# Mutating a nanobody against a sulphohydrolase domain protein

The target is an N-sulphoglucosamine sulphohydrolase C-terminal domain-containing protein from Protostomia, possibly just one domain of it. The site comprises a strand, the loop after it and the helical end of the chain.

Target sequence: MGYSMVSRDYRYTEWIGFDTTNFRRNWTNVYARELYNLNSDPREDSNVANSPKYKDLVIALSSRLRELVEN

Starting nanobody: QVQLQESGGGLVAAGGSLRLSCAASGNIDSIQLVGWYRQAPGKERELVASIRKNGNTYYADSVKGRFTISRDNAKNTVYLAMASLKPEDTAVYYCAASLFILIGFPQRRPYFYDYWGQGTQVTVSS

A model of the two together, with the target as the first chain:
């Protein structure tokens, strides 16, 4: 399952597992992250989610995304 | 930084109409979503309507068909046109803005909005 949020500057997507027994999202099972800088890369050609430059931003966006989806 | 200022509240008889305005200033290009909330005394804030940067709208069931949200980009202002007002619409109305859109999900909880106005009182007399 993939969940996306968009701001002016970024599109962030997290691909997570699903717990079919409890019918719940499994945020501890992340198999892909996508982060696009919409200003420097408007065509979204370069996924920077694993770049060290963006490490702290990914952590913050991941936390915010989980909160937006589960609340 | 974004600043929001509501106006247009007041006293109106049941069945009447009002139009609320939410003027935005500061870094307005960062705003993705504007919502109108209301809070009656002793109750929690509830989302009444919202409008995305792309123009898509949401309405709570309690106001659907009576309220209309719209945006004037030239004035950086979001409007809430309220018609067929009822005494139960009496509340302080708040404008709120979010810097994010969650794709495919409604953003209804106040926690998701980054900026808030001071509120404008709407009172509907029977």
């Amino acid at each position: 399952m993939g969940y996306s949020m968009v701001s002016r500057d970024y599109r962030y997507t997290e691909w997570i597992g699903f717990d079919t027994t409890n019918f719940r999202r499994n945020w501890t099972n992340v198999y892909a992250r996508e982060l696009y800088n919409l200003n420097s890369d408007p065509r979204e050609d370069s996924n920077v989610a694993n770049s060290p430059k963006y490490k702290d931003l990914v952590i913050a966006l991941s936390s915010r995304l989980r909160e937006l989806v589960e609340n | 930084q974004v600043q929001l200022q509501e106006s247009g509240g007041g006293l109106v008889a049941a069945g009447g109409s009002l139009r609320l305005s939410c003027a935005a200033s500061g870094n307005i290009d960062s705003i993705q979503l504007v919502g109108w909330y209301r809070q009656a005394p002793g109750k929690e804030r509830e989302l009444v309507a919202s409008i995305r940067k792309n123009g898509n709208t949401y309405y709570a069931d309690s106001v659907k068909g009576r309220f209309t949200i719209s945006r004037d980009n030239a004035k950086n202002t979001v409007y809430l046109a309220m018609a067929s007002l009822k005494p139960e619409d009496t509340a302080v109305y708040y404008c709120a803005a979010s810097l994010f859109i969650l794709i495919g999900f409604p953003q209804r909880r106040p926690y998701f909005y980054d900026y808030w106005g001071q509120g404008t009182q709407v009172t509907v007399s029977s």

All structures are computed, and computation, not measurement, decides whether a mutation strengthens, weakens or maintains binding. Numbering is sequential along each chain, not an antibody scheme. Mutations are always in the binder, and each variant is compared with the parent sequence, the best design so far.

## D29Y + R109L

How does D29Y + R109L alter the interaction with the target?

Result: The predicted interaction is greatly diminished. In the parent, CDR1 Asp29 grazes target Arg8 and CDR3 Arg109 rests against target Asn71. The variant cannot be placed reliably, and either mutation could be responsible.

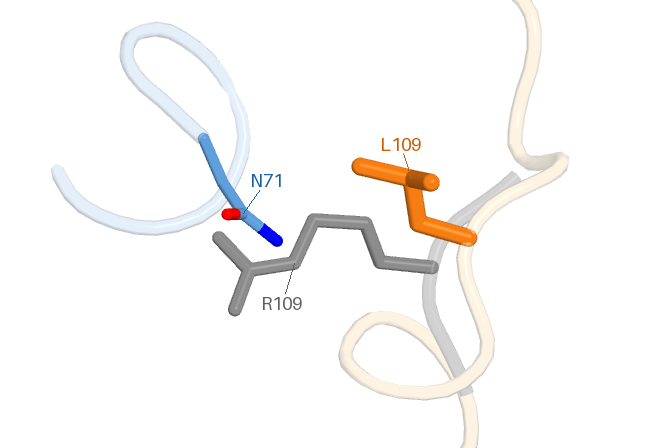
R109L near target Asn71, with the old side chain gray, the new one orange and target residues blue. Here and below, any dashes link polar atoms that lie close in one sampled model; the text counts only contacts that most of the models share.

## R109Y

Does R109Y outperform the parent sequence at binding?

Result: No, it is predicted to underperform badly. A neutral ring replaces the flexible, charged arginine beside target Asn71, and no dependable binding geometry emerges. Arg109 appears important in this parent.

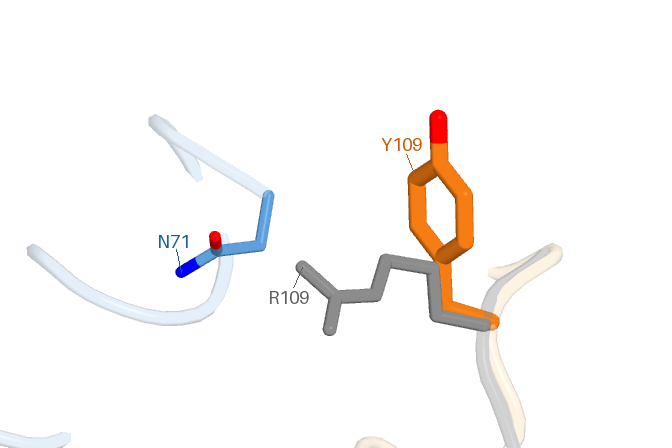
R109Y overlaid on the parent's pose, beside target Asn71.

## F100L

Is F100L going to bind the target worse?

Result: Yes, far worse in the prediction. CDR3 Phe100 lies against target Met5, Ser7 and Leu61, bridging strand and helix. With leucine the pose becomes uncertain, suggesting that this spot needs more than hydrophobicity alone.

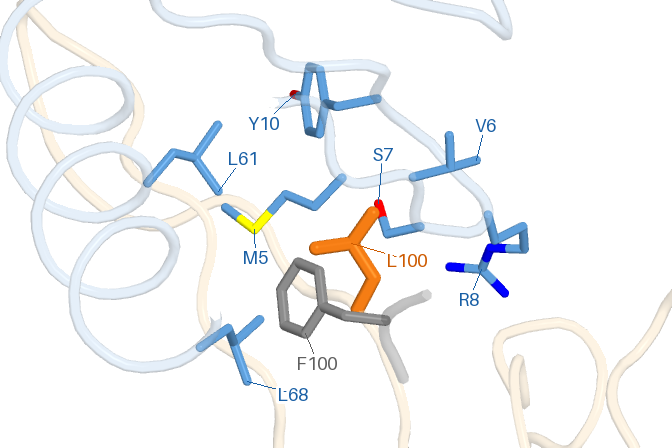
F100L overlaid on the parent's pose, near target Met5, Ser7 and Leu61.

## S30R + I101L

Would S30R + I101L be a gain or a loss for binding?

Result: Neither, as modelled. Leu101 keeps isoleucine's backbone hydrogen bond with target Val6. Where Ser30 only brushed target Arg8, Arg30 presses a like charge against it. Binder Asn27 loses its hydrogen bond to Arg8, but Asp29 gains a salt bridge there and Phe100 reaches target Arg64, so the effects may cancel.

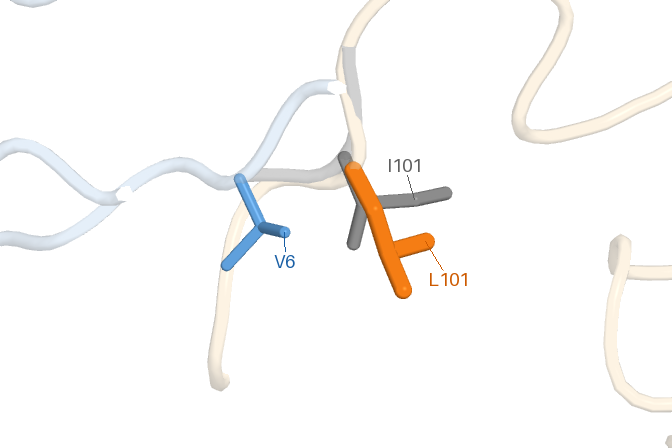
I101L beside target Val6.

## I103P + F112L

Is binding diminished in the I103P + F112L variant?

Result: Yes, predicted binding falls sharply, with no trustworthy pose. Ile103 normally hydrogen-bonds backbone to backbone with target Ser4 and touches Ser4 and Val6, while Phe112 leans on target Leu68. Proline lacks an amide hydrogen and could disrupt strand pairing, though its effect is not isolated.

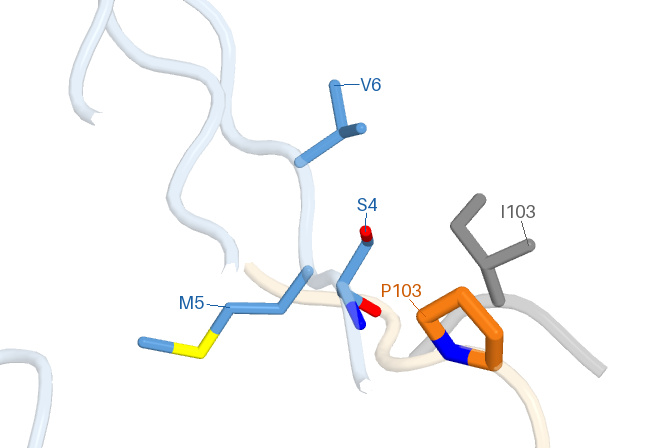
I103P overlaid on the parent's pose, along target Ser4, Met5 and Val6.

## F105Q + F112Q

How does F105Q + F112Q alter the interaction?

Result: The predicted interaction is enhanced, and this becomes the parent sequence. Gln105 gives up phenylalanine's packing on target Tyr3 and Val69, Gln112 stays against target Leu68, and binder Phe100 gains contact with target Arg64. Neither position seems to require a ring, but the credit cannot be divided.

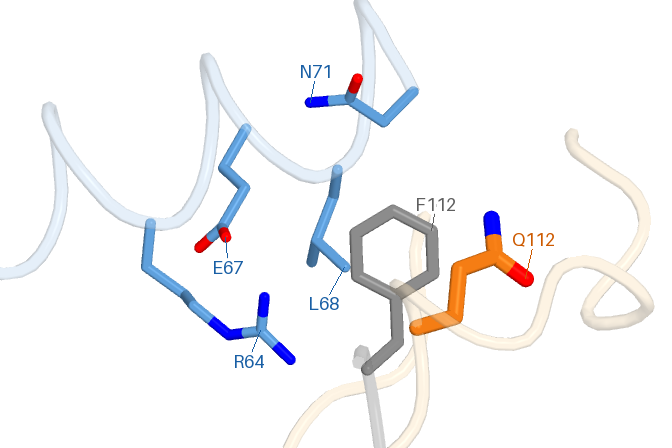
F112Q among target Arg64, Glu67, Leu68 and Asn71.

## Y111H

Does Y111H outperform the parent sequence?

Result: Yes, it is predicted to bind better and is carried forward. In the current parent, Tyr111 hydrogen-bonds through its backbone to target Arg64 and touches target Asn71. The smaller histidine only skims target Arg64, Glu67 and Asn71, so the contacts do not explain the gain.

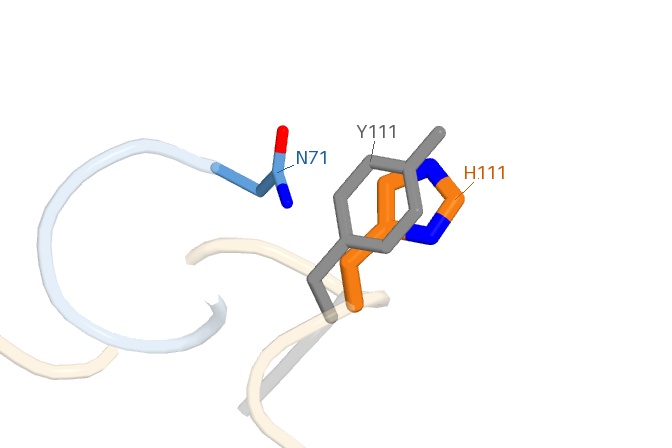
Y111H beside target Asn71.

## I103L

Is I103L going to bind worse?

Result: No, about equally in the model, so Ile103 stays. Leucine preserves both the backbone bond with target Ser4 and the packing on Ser4 and Val6. Where the side chain branches seems to matter little.

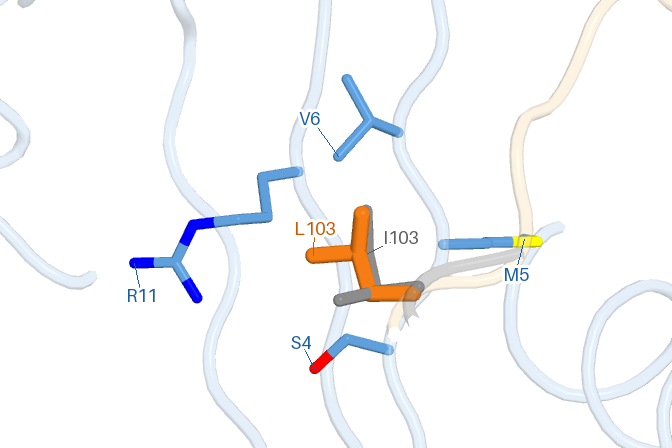
I103L near target Ser4, Met5 and Val6.

## S30N + F100Y + R109H

Would S30N + F100Y + R109H be a gain or a loss?

Result: A large predicted loss. Asn30 adds a hydrogen bond to target Arg8, but Tyr100 keeps only target Met5 and Ser7, losing Leu61, Arg64 and Leu68. His109 bonds to the backbone of target Asn71 but, unlike arginine, not Glu70, and binder Gln112 loses its bond to the Leu68 backbone. A weakened hold on the helix is a plausible cause, though no single mutation can be blamed.

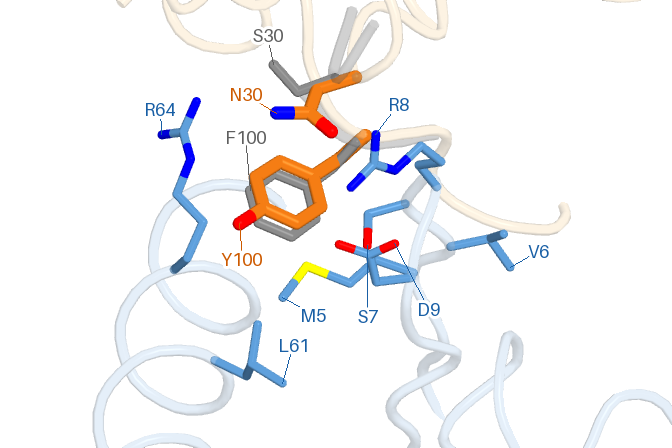
F100Y and S30N, with target Met5, Ser7, Arg8, Leu61 and Arg64.

## N56G

Is binding diminished in the N56G variant?

Result: No, predicted binding is essentially unchanged, and the parent stands. This CDR2 position makes no lasting contact with the target as either asparagine or glycine.

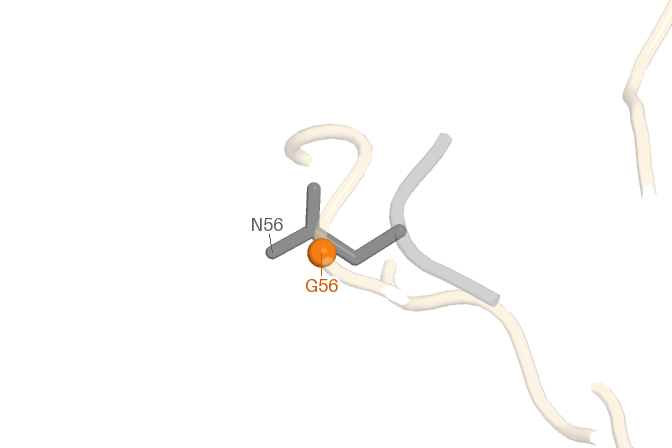
N56G, with no target residue close enough to draw.

## D29E + R109F

How does D29E + R109F alter the interaction?

Result: It leaves the predicted interaction about the same and is not adopted. Glu29, like aspartate, grazes target Arg8. Phe109 still rests on target Asn71 but loses arginine's bonds to the Glu70 and Asn71 backbone. Those bonds thus seem dispensable here, and the contrast with R109Y may reflect the changed parent.

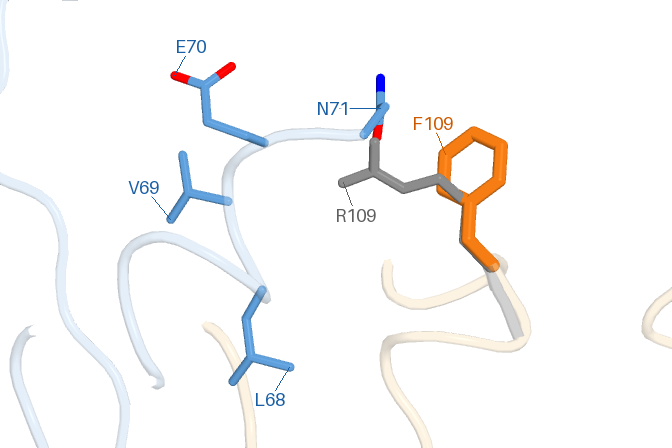
R109F beside target Leu68 through Asn71.

## N56G + S98A + I101L

Does N56G + S98A + I101L outperform the parent sequence?

Result: Yes, predicted binding improves, and all three mutations enter the parent. Positions 56 and 98 have no steady target contact before or after. Leu101 retains the backbone bond with target Val6 and adds side-chain packing on it, while binder His111 gains a bond to the target's Asn71 backbone. The added packing may help, but this variant does not isolate it.

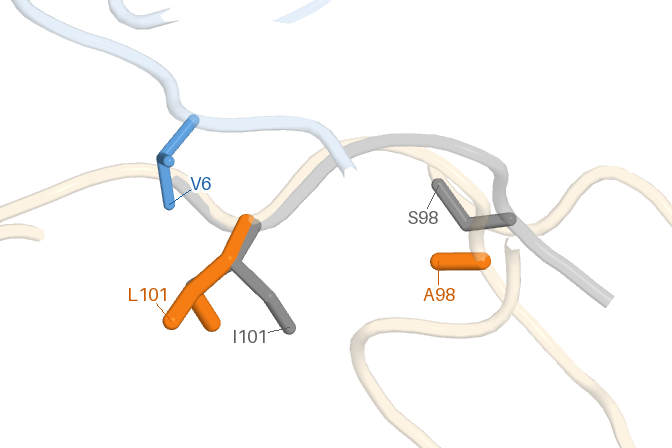
I101L and S98A, with target Val6.

## S30G + R109D + H111Q

Is S30G + R109D + H111Q going to bind worse?

Result: Yes, it is predicted to bind worse. Asp109 still touches target Asn71 but loses arginine's bonds to the backbone of Leu68, Val69 and Asn71. Gln111 loses histidine's bond to Asn71. Gly30, like serine, hardly meets target Arg8, and binder Asn27 lets go of it. These losses may add up, and an acid probably suits the nearby backbone carbonyls poorly.

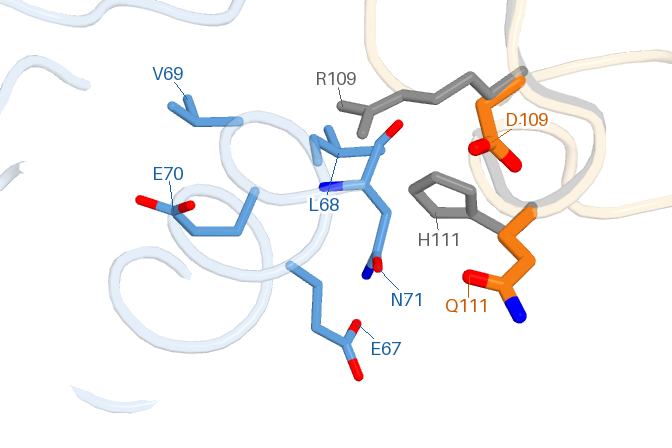
R109D and H111Q beside target Glu67 through Asn71.

## D29E + L102F

Would D29E + L102F be a gain or a loss?

Result: A large loss, by prediction. Glu29 remains marginal to target Arg8, though binder Ser30 gains a hydrogen bond there. Phe102 touches target Val69 as well as leucine's partner Leu68, but binder Phe100 loses Leu68. Since D29E was tolerated alongside R109F, crowding by the new ring is the likelier cause.

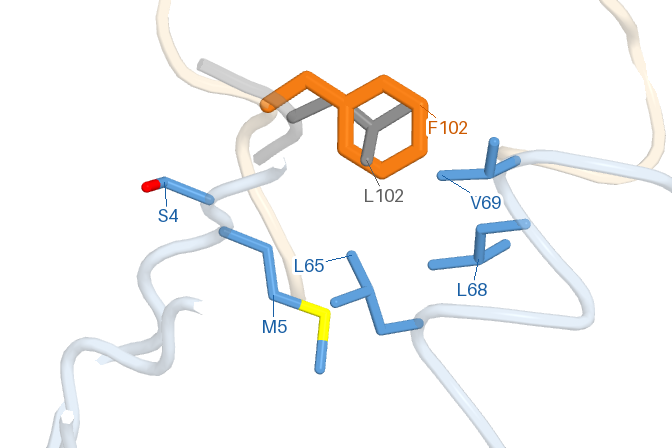
L102F among target Met5, Leu65, Leu68 and Val69.

## S30L + L101Q + L102F

Is binding diminished in the S30L + L101Q + L102F variant?

Result: Yes, predicted binding is greatly diminished. Leu30 settles against target Arg8, which loses its bond to binder Asn27. Gln101 keeps leucine's contacts with target Val6, and Phe102 again spans target Leu68 and Val69. A second setback casts suspicion on L102F, although it is never tested alone.

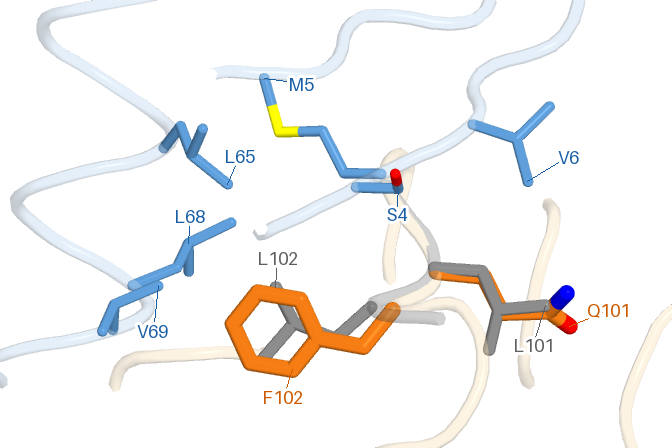
L102F and L101Q, with target Val6, Leu68 and Val69.

## Q32D + F100I

How does Q32D + F100I alter the interaction?

Result: The predicted interaction is much weaker, with no credible placement. In the parent, CDR1 Gln32 touches target Ser7, and Phe100 spans target Met5, Ser7, Leu61, Arg64 and Leu68. As with F100L, a smaller aliphatic side chain may fail to fill this space, though Q32D could contribute.

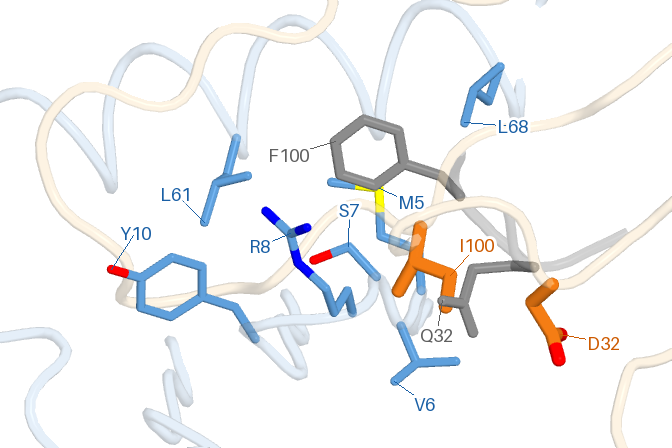
F100I and Q32D overlaid on the parent's pose, near target Met5, Ser7 and Leu61.

## L101I

Does L101I outperform the parent sequence?

Result: No, it is predicted to underperform, so Leu101 stays. Isoleucine keeps the backbone bond with target Val6 but loses the side-chain packing. This reversal isolates a benefit of leucine in this parent, probably because its shape reaches the valine better.

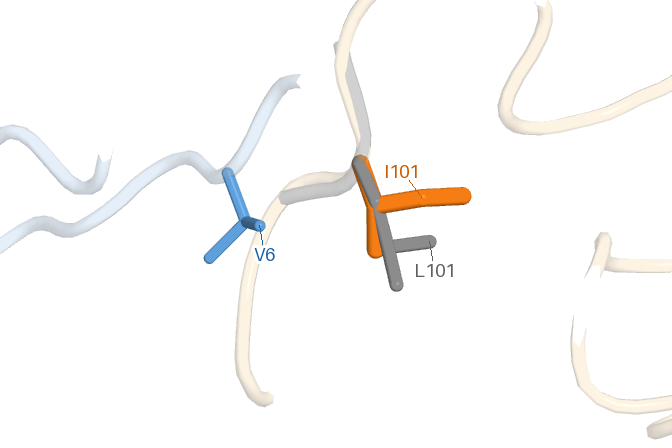
L101I beside target Val6.

## What the target wants

The best design carries N56G + S98A + I101L + F105Q + Y111H + F112Q. It is predicted to bind far better than the start, with a confidently modelled interface.

Final sequence: QVQLQESGGGLVAAGGSLRLSCAASGNIDSIQLVGWYRQAPGKERELVASIRKNGGTYYADSVKGRFTISRDNAKNTVYLAMASLKPEDTAVYYCAAALFLLIGQPQRRPHQYDYWGQGTQVTVSS

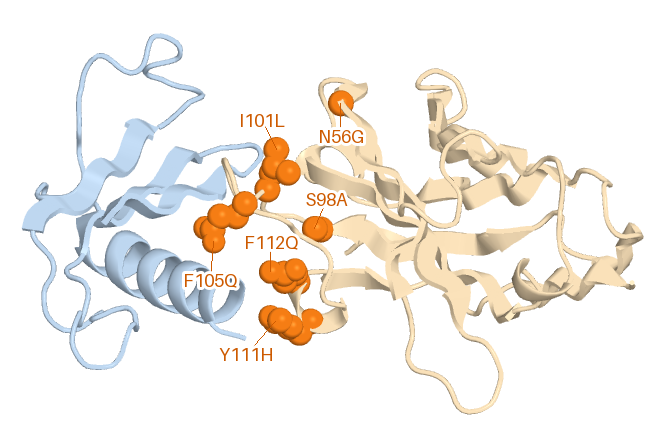
The final complex, with the target pale blue, the binder pale orange and mutated side chains as orange spheres.

The predictions favor a CDR3 that pairs with the target strand while holding the helix. Binder positions 101 and 103 make backbone bonds with target Val6 and Ser4, with leucine preferred at 101 and either isoleucine or leucine at 103. Phe100 bridges strand and helix, and Leu102 fits against target Leu68.

Around the helix, the favored binder residues are polar. Arg109, His111 and Gln112 bond to the backbone at the target's end, and Asp114 forms a salt bridge with target Arg64, although phenylalanine at 109 is tolerated in one setting. At the edges, binder Gln105 touches target Tyr3, while Asn27 and Gln32 meet target Arg8 and Ser7.

The predictions argue against replacing Phe100 and, less directly, against phenylalanine at 102, proline at 103 and aspartate at 109. Extra contacts with target Arg8 accompany no predicted gain.